Researcher: The binder covers a mostly helical surface where hydrophobic side chains lie among lysines, arginines and a few acids. That surface belongs to a DUF3368 domain-containing protein from a Candidatus Woesearchaeota archaeon.

Target: MIISNSSPLILLAKINKLNLLEKMYNKIAIPYEVYNEVVIKGKNENYSDAALVEKDINEFIFVKDLNSESKKEAEKLKKILGSGESEAIALCVQEKARLLLIDNLEPRKIAQIKSIKCRSTPGILLEALKNKTTTFSEYESAIKELSKYAWLSGDIVAHFLDAGYKIKQGEIK

Starting minibinder, 65 residues: MSETEKLVMSVLESAKKEKGNNKDMALEALQYLLEDYNEEYMKKVLGDEKFESIKKQLKELRKEQ

This is the structural model for those sequences.
Amino acid sequence: MIISNSSPLILLAKINKLNLLEKMYNKIAIPYEVYNEVVIKGKNENYSDAALVEKDINEFIFVKDLNSESKKEAEKLKKILGSGESEAIALCVQEKARLLLIDNLEPRKIAQIKSIKCRSTPGILLEALKNKTTTFSEYESAIKELSKYAWLSGDIVAHFLDAGYKIKQGEIK
Amino acid sequence: MSETEKLVMSVLESAKKEKGNNKDMALEALQYLLEDYNEEYMKKVLGDEKFESIKKQLKELRKEQ
């Protein structure tokens, strides 16, 4: 099972690449607090990315409930993390998720301590290129567009672009 | 040194010098290149000893955060 936090959904929606998640993963799950953060709160603020994510709810993005044990775990995590992040990690433990889509440092550190594999939004784009879900031109454009909304340094952007170049030229299979 | 090896070493240097989210992104890129993309190919390019050394450095850098 693939589970997502709020940031990858918002960022992919902002760059019009939300459909990559369906093409790569077929279905993804989110906890209620991620749905609340992205769809409910985003619509109340009139964010266009919220409308894009909402269209994919019950298509390839599914809200999945925490059981009582996982709710207790999420409450412990909420002492140090945001609500969406806490529920996403707890849902990963409940569902034995093979991948968590998540961007922020602190929740990623905690997920990794729990042996949960993480992938960032730029990491999703790199995987899409590797799997030929996008062309190199689409990948390059997506990384550059993402850098307008994300906290990526010029060196990090260059590393992801160079990795894409190596995949295009066949140096990294 | 191959172009692929140069990329890996450049990403490793960024992971050492960067802080916060940018360090974390460099570490993710490094992990992807070493483990997620094609581990056997990366072992060939780097050699087994260097590959394991860089994997160990990756783990240590994650703990430092």

Modeller: Every structure and every effect on binding here is a computed judgement of the interface, not a measurement.

Researcher: The binder's M42, in helix 3, has no lasting target contact. Would M42->I bind weaker than the starting template, or stronger?

Modeller: Weaker, most likely. Isoleucine only grazes the target's I172. Elsewhere, binder M25 reaches target I156, and binder D36 trades its salt bridge with target K117 for a backbone hydrogen bond to K130. These shifts don't clearly explain the loss.

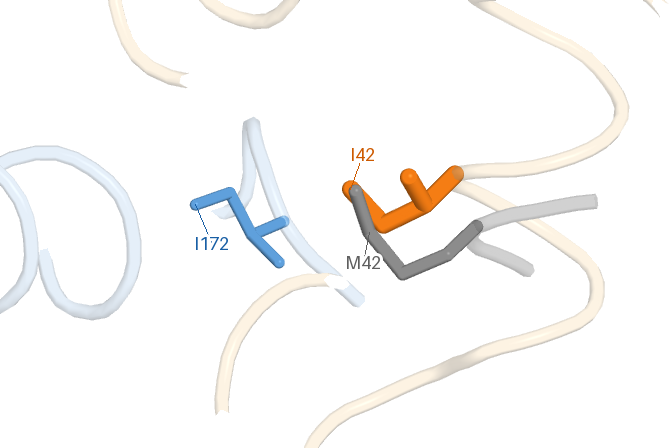
M42->I beside the target's I172, with the old side chain gray, the new one orange and target residues blue. Dashes in these pictures mark polar contacts in a single prediction; the description keeps to bonds found in a majority of the models.

Researcher: The binder's loop residue D36 forms salt bridges with the target's K117 and R119. Suppose D36->T were introduced. What would happen to binding?

Modeller: It would probably weaken sharply. The mutant cannot be placed reliably on the target, perhaps because neutral threonine cannot replace those charge pairs.

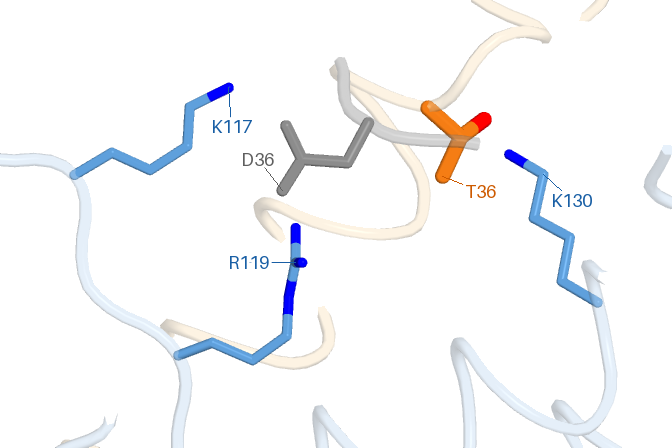
D36->T with the target's K117, R119 and K130.

Researcher: In binder helix 1, L7 rests against the target's D162 and A163. What would you expect from L7->F?

Modeller: Expect much weaker binding, with no dependable arrangement of the complex. The rigid ring may be too bulky so close to the target's helix.

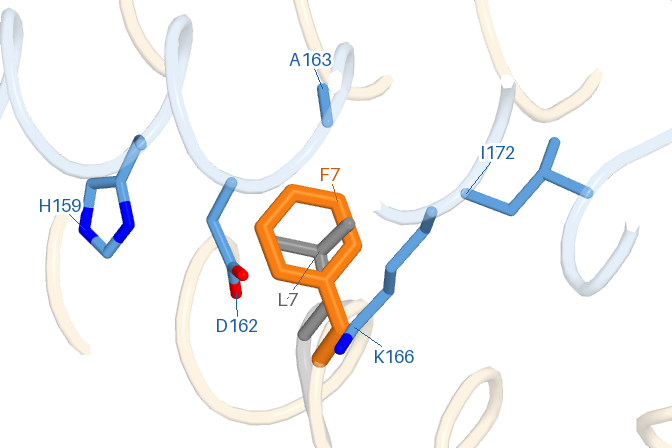
L7->F with the target's H159, D162, A163 and K166.

Researcher: Back at the binder's D36, paired with target K117 and R119, would D36->N bind weaker or stronger?

Modeller: Far weaker, most likely, and its placement is uncertain. Asparagine keeps roughly aspartate's shape without its charge, so both swaps here suggest that this template depends on the charge.

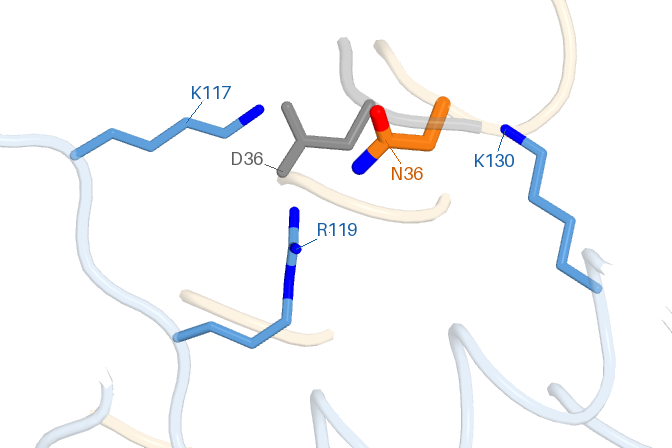
D36->N with the target's K117, R119 and K130.

Researcher: R62, in binder helix 4, sits near the target's similarly charged R108. Suppose it undergoes R62->T?

Modeller: Binding would probably weaken. Threonine removes the apparent repulsion and makes no lasting contact, so the contacts don't explain this. Its branched side chain may suit the helix less well.

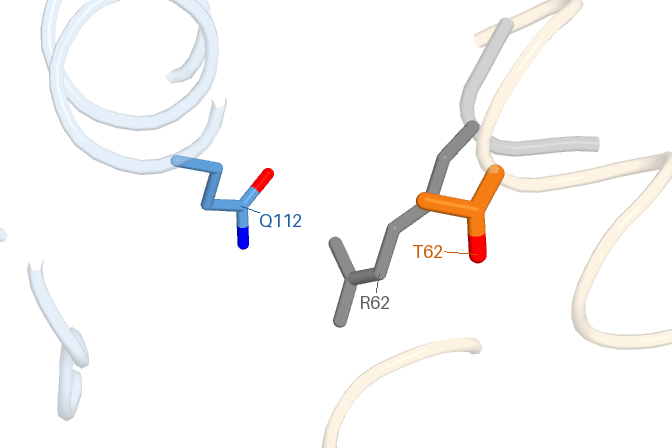
R62->T with the target's Q112.

Researcher: E28, in binder helix 2, forms a salt bridge with target R108, lies against R119 and hydrogen bonds to S120's backbone and side chain. What would you expect from E28->R?

Modeller: Expect far weaker binding. No trustworthy pose emerges, probably because arginine brings positive charge into a positive site and cannot accept hydrogen bonds as glutamate does.

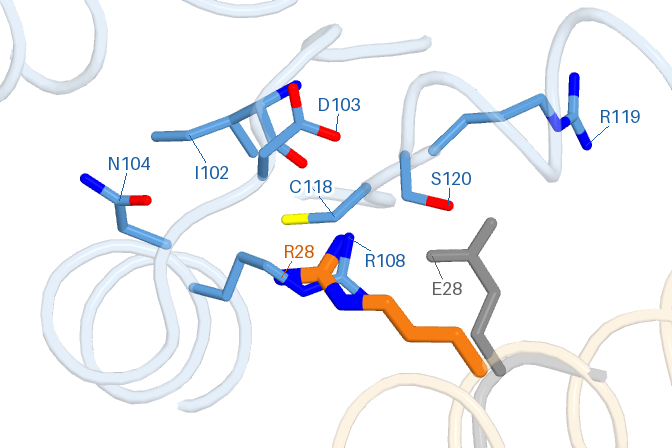
E28->R laid onto the earlier design's pose, with the target's R108, R119 and S120.

Researcher: The binder's K63, in helix 4, makes no persistent target contact. Would K63->A bind weaker or stronger?

Modeller: Stronger, most likely, and this mutant becomes the template. Alanine doesn't engage the target either, so any benefit is presumably indirect, perhaps through its preference for helices.

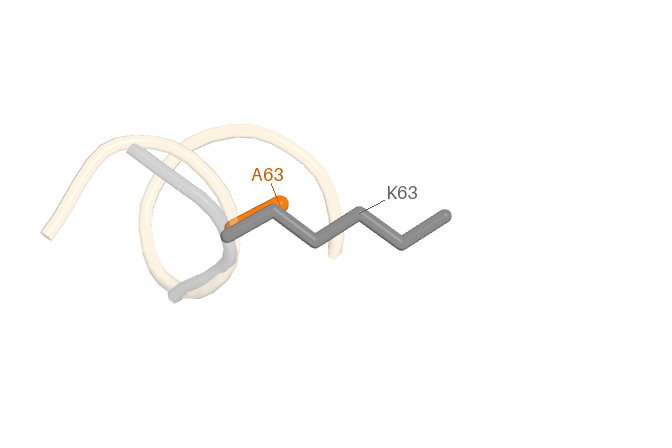
K63->A, with no target residue close enough to draw.

Researcher: In this template, loop residue Y37 leans on the target's K130 and I167. Suppose Y37->D were introduced?

Modeller: Binding would likely improve greatly, and the swap joins the template. D37 forms a salt bridge with target K130 and touches K173, suggesting that these lysines favor an acid over a ring. Binder T4 and N21 gain hydrogen bonds to target E171 and N104 respectively, although binder D36 loses its bridge to target K117.

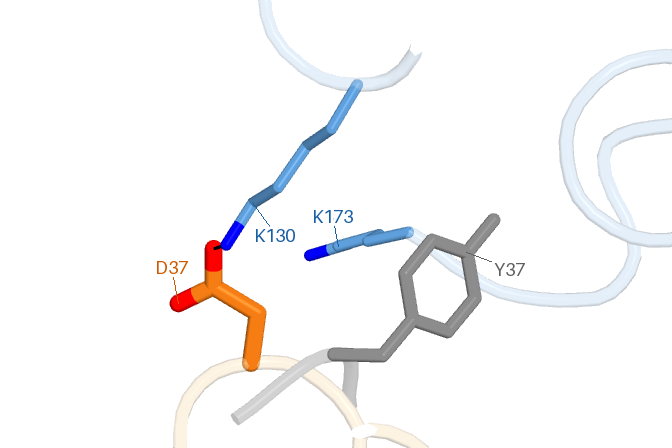
Y37->D with the target's K130 and K173, the old binder laid onto the new pose.

Researcher: E3, in binder helix 1, just brushes the target's K166. What would you expect from E3->D?

Modeller: Expect roughly unchanged binding, so the template stays. The shorter acid also brushes K166, a contact that seems too marginal for length to matter.

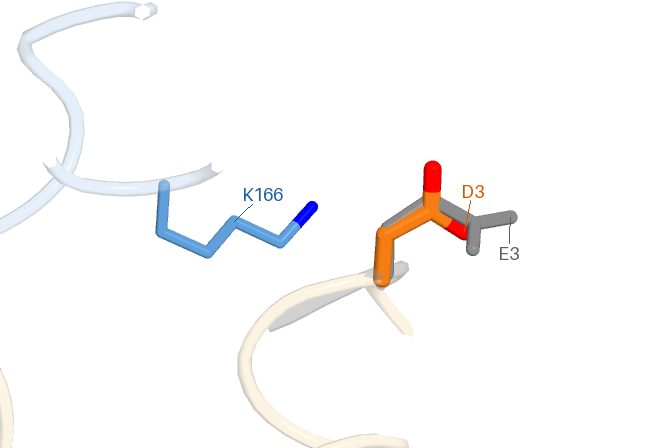
E3->D with the target's K166.

Researcher: N38, in binder helix 3, touches the target's K173 and hydrogen bonds to its backbone. Would N38->I bind weaker or stronger?

Modeller: Much weaker, most likely, with no reliable placement. Isoleucine's side chain cannot hydrogen bond, which may loosen the hold on the end of the target's chain.

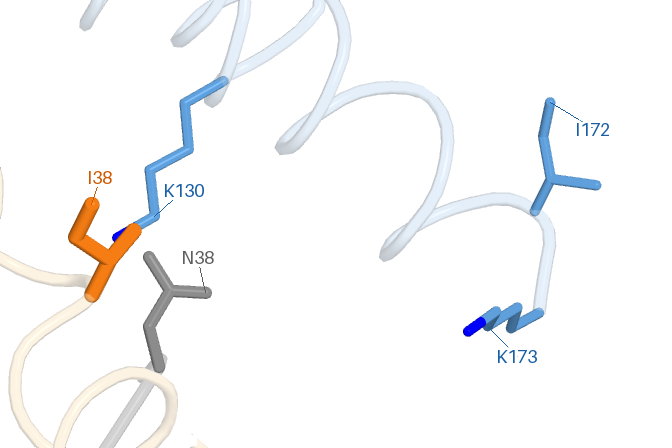
N38->I with the target's K130, I172 and K173.

Researcher: T4, in binder helix 1, hydrogen bonds to the target's E171. What would happen with T4->Y?

Modeller: Binding would probably weaken greatly. Tyrosine lies against target I172 instead, and binder D37 loses touch with target K173. The new hydrophobic contact apparently cannot make up for the hydrogen bond.

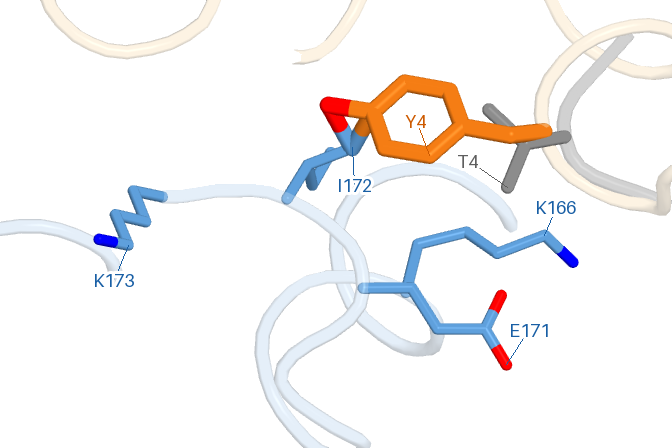
T4->Y with the target's K166, E171, I172 and K173.

Researcher: What would you expect if T4->D replaced that same hydroxyl partner of target E171?

Modeller: Expect much weaker binding. Aspartate gains a salt bridge with target K166 but puts negative charge beside E171. Both swaps suggest that a small hydrogen bond donor fits here.

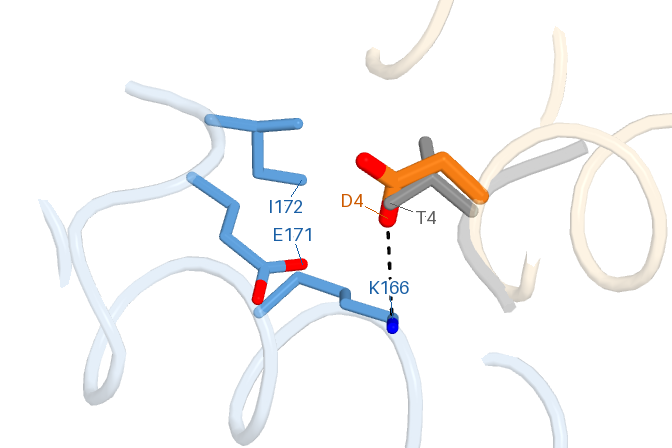
T4->D with the target's K166, E171 and I172.

Researcher: A29, in binder helix 2, touches the target's F160. Would A29->L bind weaker or stronger?

Modeller: Stronger, most likely, and the template takes this swap. Leucine reaches target H159 as well as F160, plausibly filling hydrophobic space that alanine leaves open. Other contacts shift too: binder L7 gains target A163, while binder Y41 loses target I172.

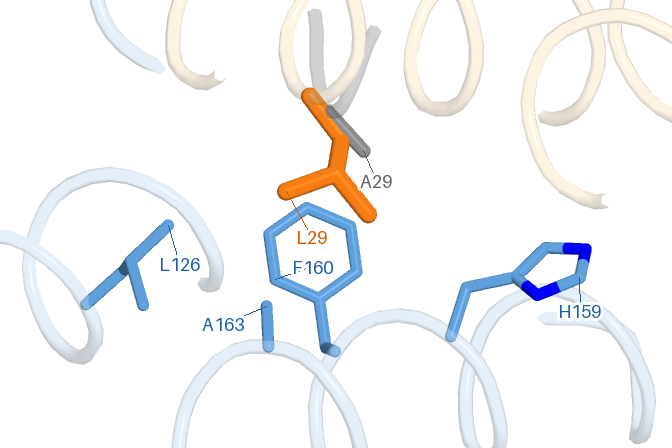
A29->L with the target's L126, H159, F160 and A163.

Researcher: S10, in binder helix 1, hydrogen bonds through its backbone to the target's H159. Suppose S10->T were introduced?

Modeller: Probably little change in predicted binding, so serine stays. Threonine only skims H159 and the hydrogen bond is gone, which suggests that bond contributes little.

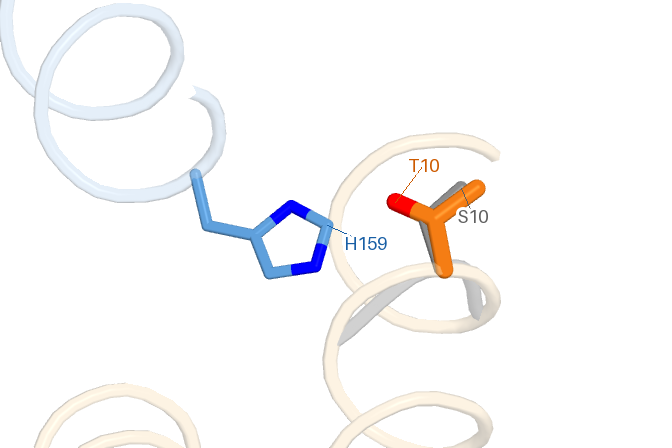
S10->T with the target's H159.

Researcher: The binder's L29 now sits against target H159 and F160. What would you expect from L29->G?

Modeller: Expect far weaker binding. Glycine holds neither contact, and binder N22 loses its hydrogen bond to the backbone of target W151. An empty space and a more flexible helix could both contribute.

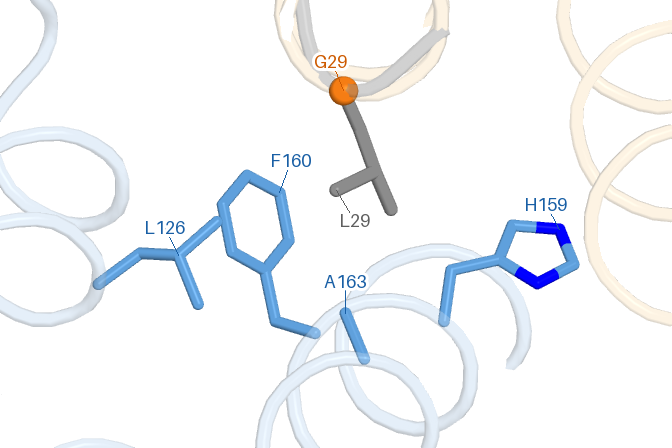
L29->G with the target's L126, H159, F160 and A163.

Researcher: The binder's terminal Q65 touches target L105, and its backbone hydrogen bonds to target K109. Would Q65->L bind weaker or stronger?

Modeller: Probably neither; the two are predicted to be roughly equal, and the template stays. Leucine keeps both contacts, presumably because neither needs glutamine's amide.

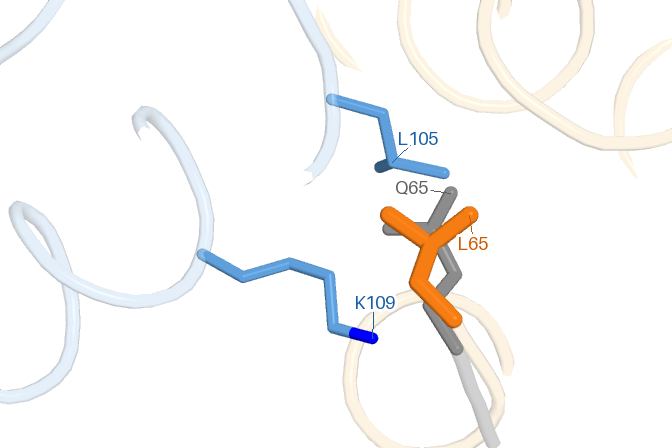
Q65->L with the target's L105 and K109.

Researcher: Return to the binder's S10 and its backbone bond to target H159. What would happen with S10->G?

Modeller: Predicted binding would hardly change, and the template keeps serine. Glycine makes the same backbone bond, so the side chain appears to matter little.

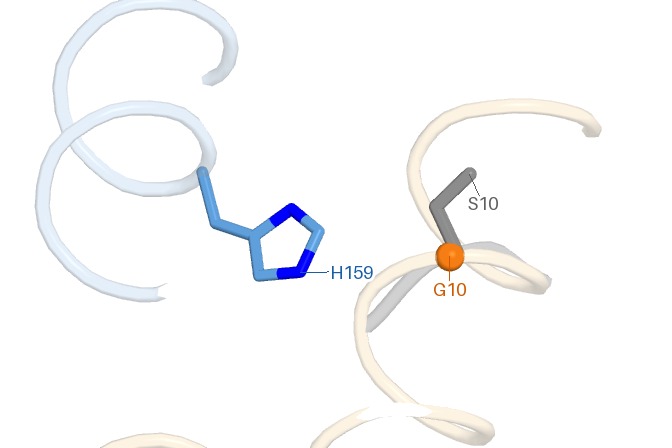
S10->G with the target's H159.

Researcher: Which design comes out best overall?

Modeller: The template carrying A29->L/Y37->D/K63->A. Its interface is confidently modelled, and it is predicted to bind far better than the start.

Final sequence: MSETEKLVMSVLESAKKEKGNNKDMALELLQYLLEDDNEEYMKKVLGDEKFESIKKQLKELRAEQ

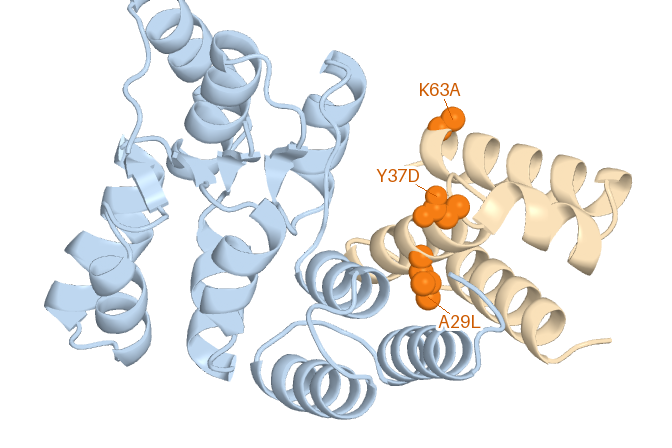
The whole final complex, target pale blue and binder pale orange, with side chains that differ from the start as orange spheres.

Researcher: What does this target want from a binder?

Modeller: The predictions favor acids facing its basic residues: binder E28 at target R108 and S120, and binder D37 at target K130. Aspartate is also preferred at binder position 36, though that evidence predates D37, and D36 has no lasting contact in the final model.

They favor fitted hydrophobic side chains, with leucine at binder position 29 against target H159 and F160, and at position 7 against target D162 and A163. Small polar residues suit the target's tail, with binder T4 bonding to E171 and binder N38 to the backbone of K173. The binder's N21, N22, D24, M25 and Y32 also line the modelled interface, but no swap tests them.

Binder positions 3, 10 and 65 tolerate the swaps tried. Positions with little direct contact can still matter, since the predictions prefer the binder's M42, R62 and A63. In the binder, they argue against reversing the charge at 28, placing rings at 4 or 7, putting an acid at 4, replacing the amide at 38 with a hydrophobic group, or stripping the side chain from 29.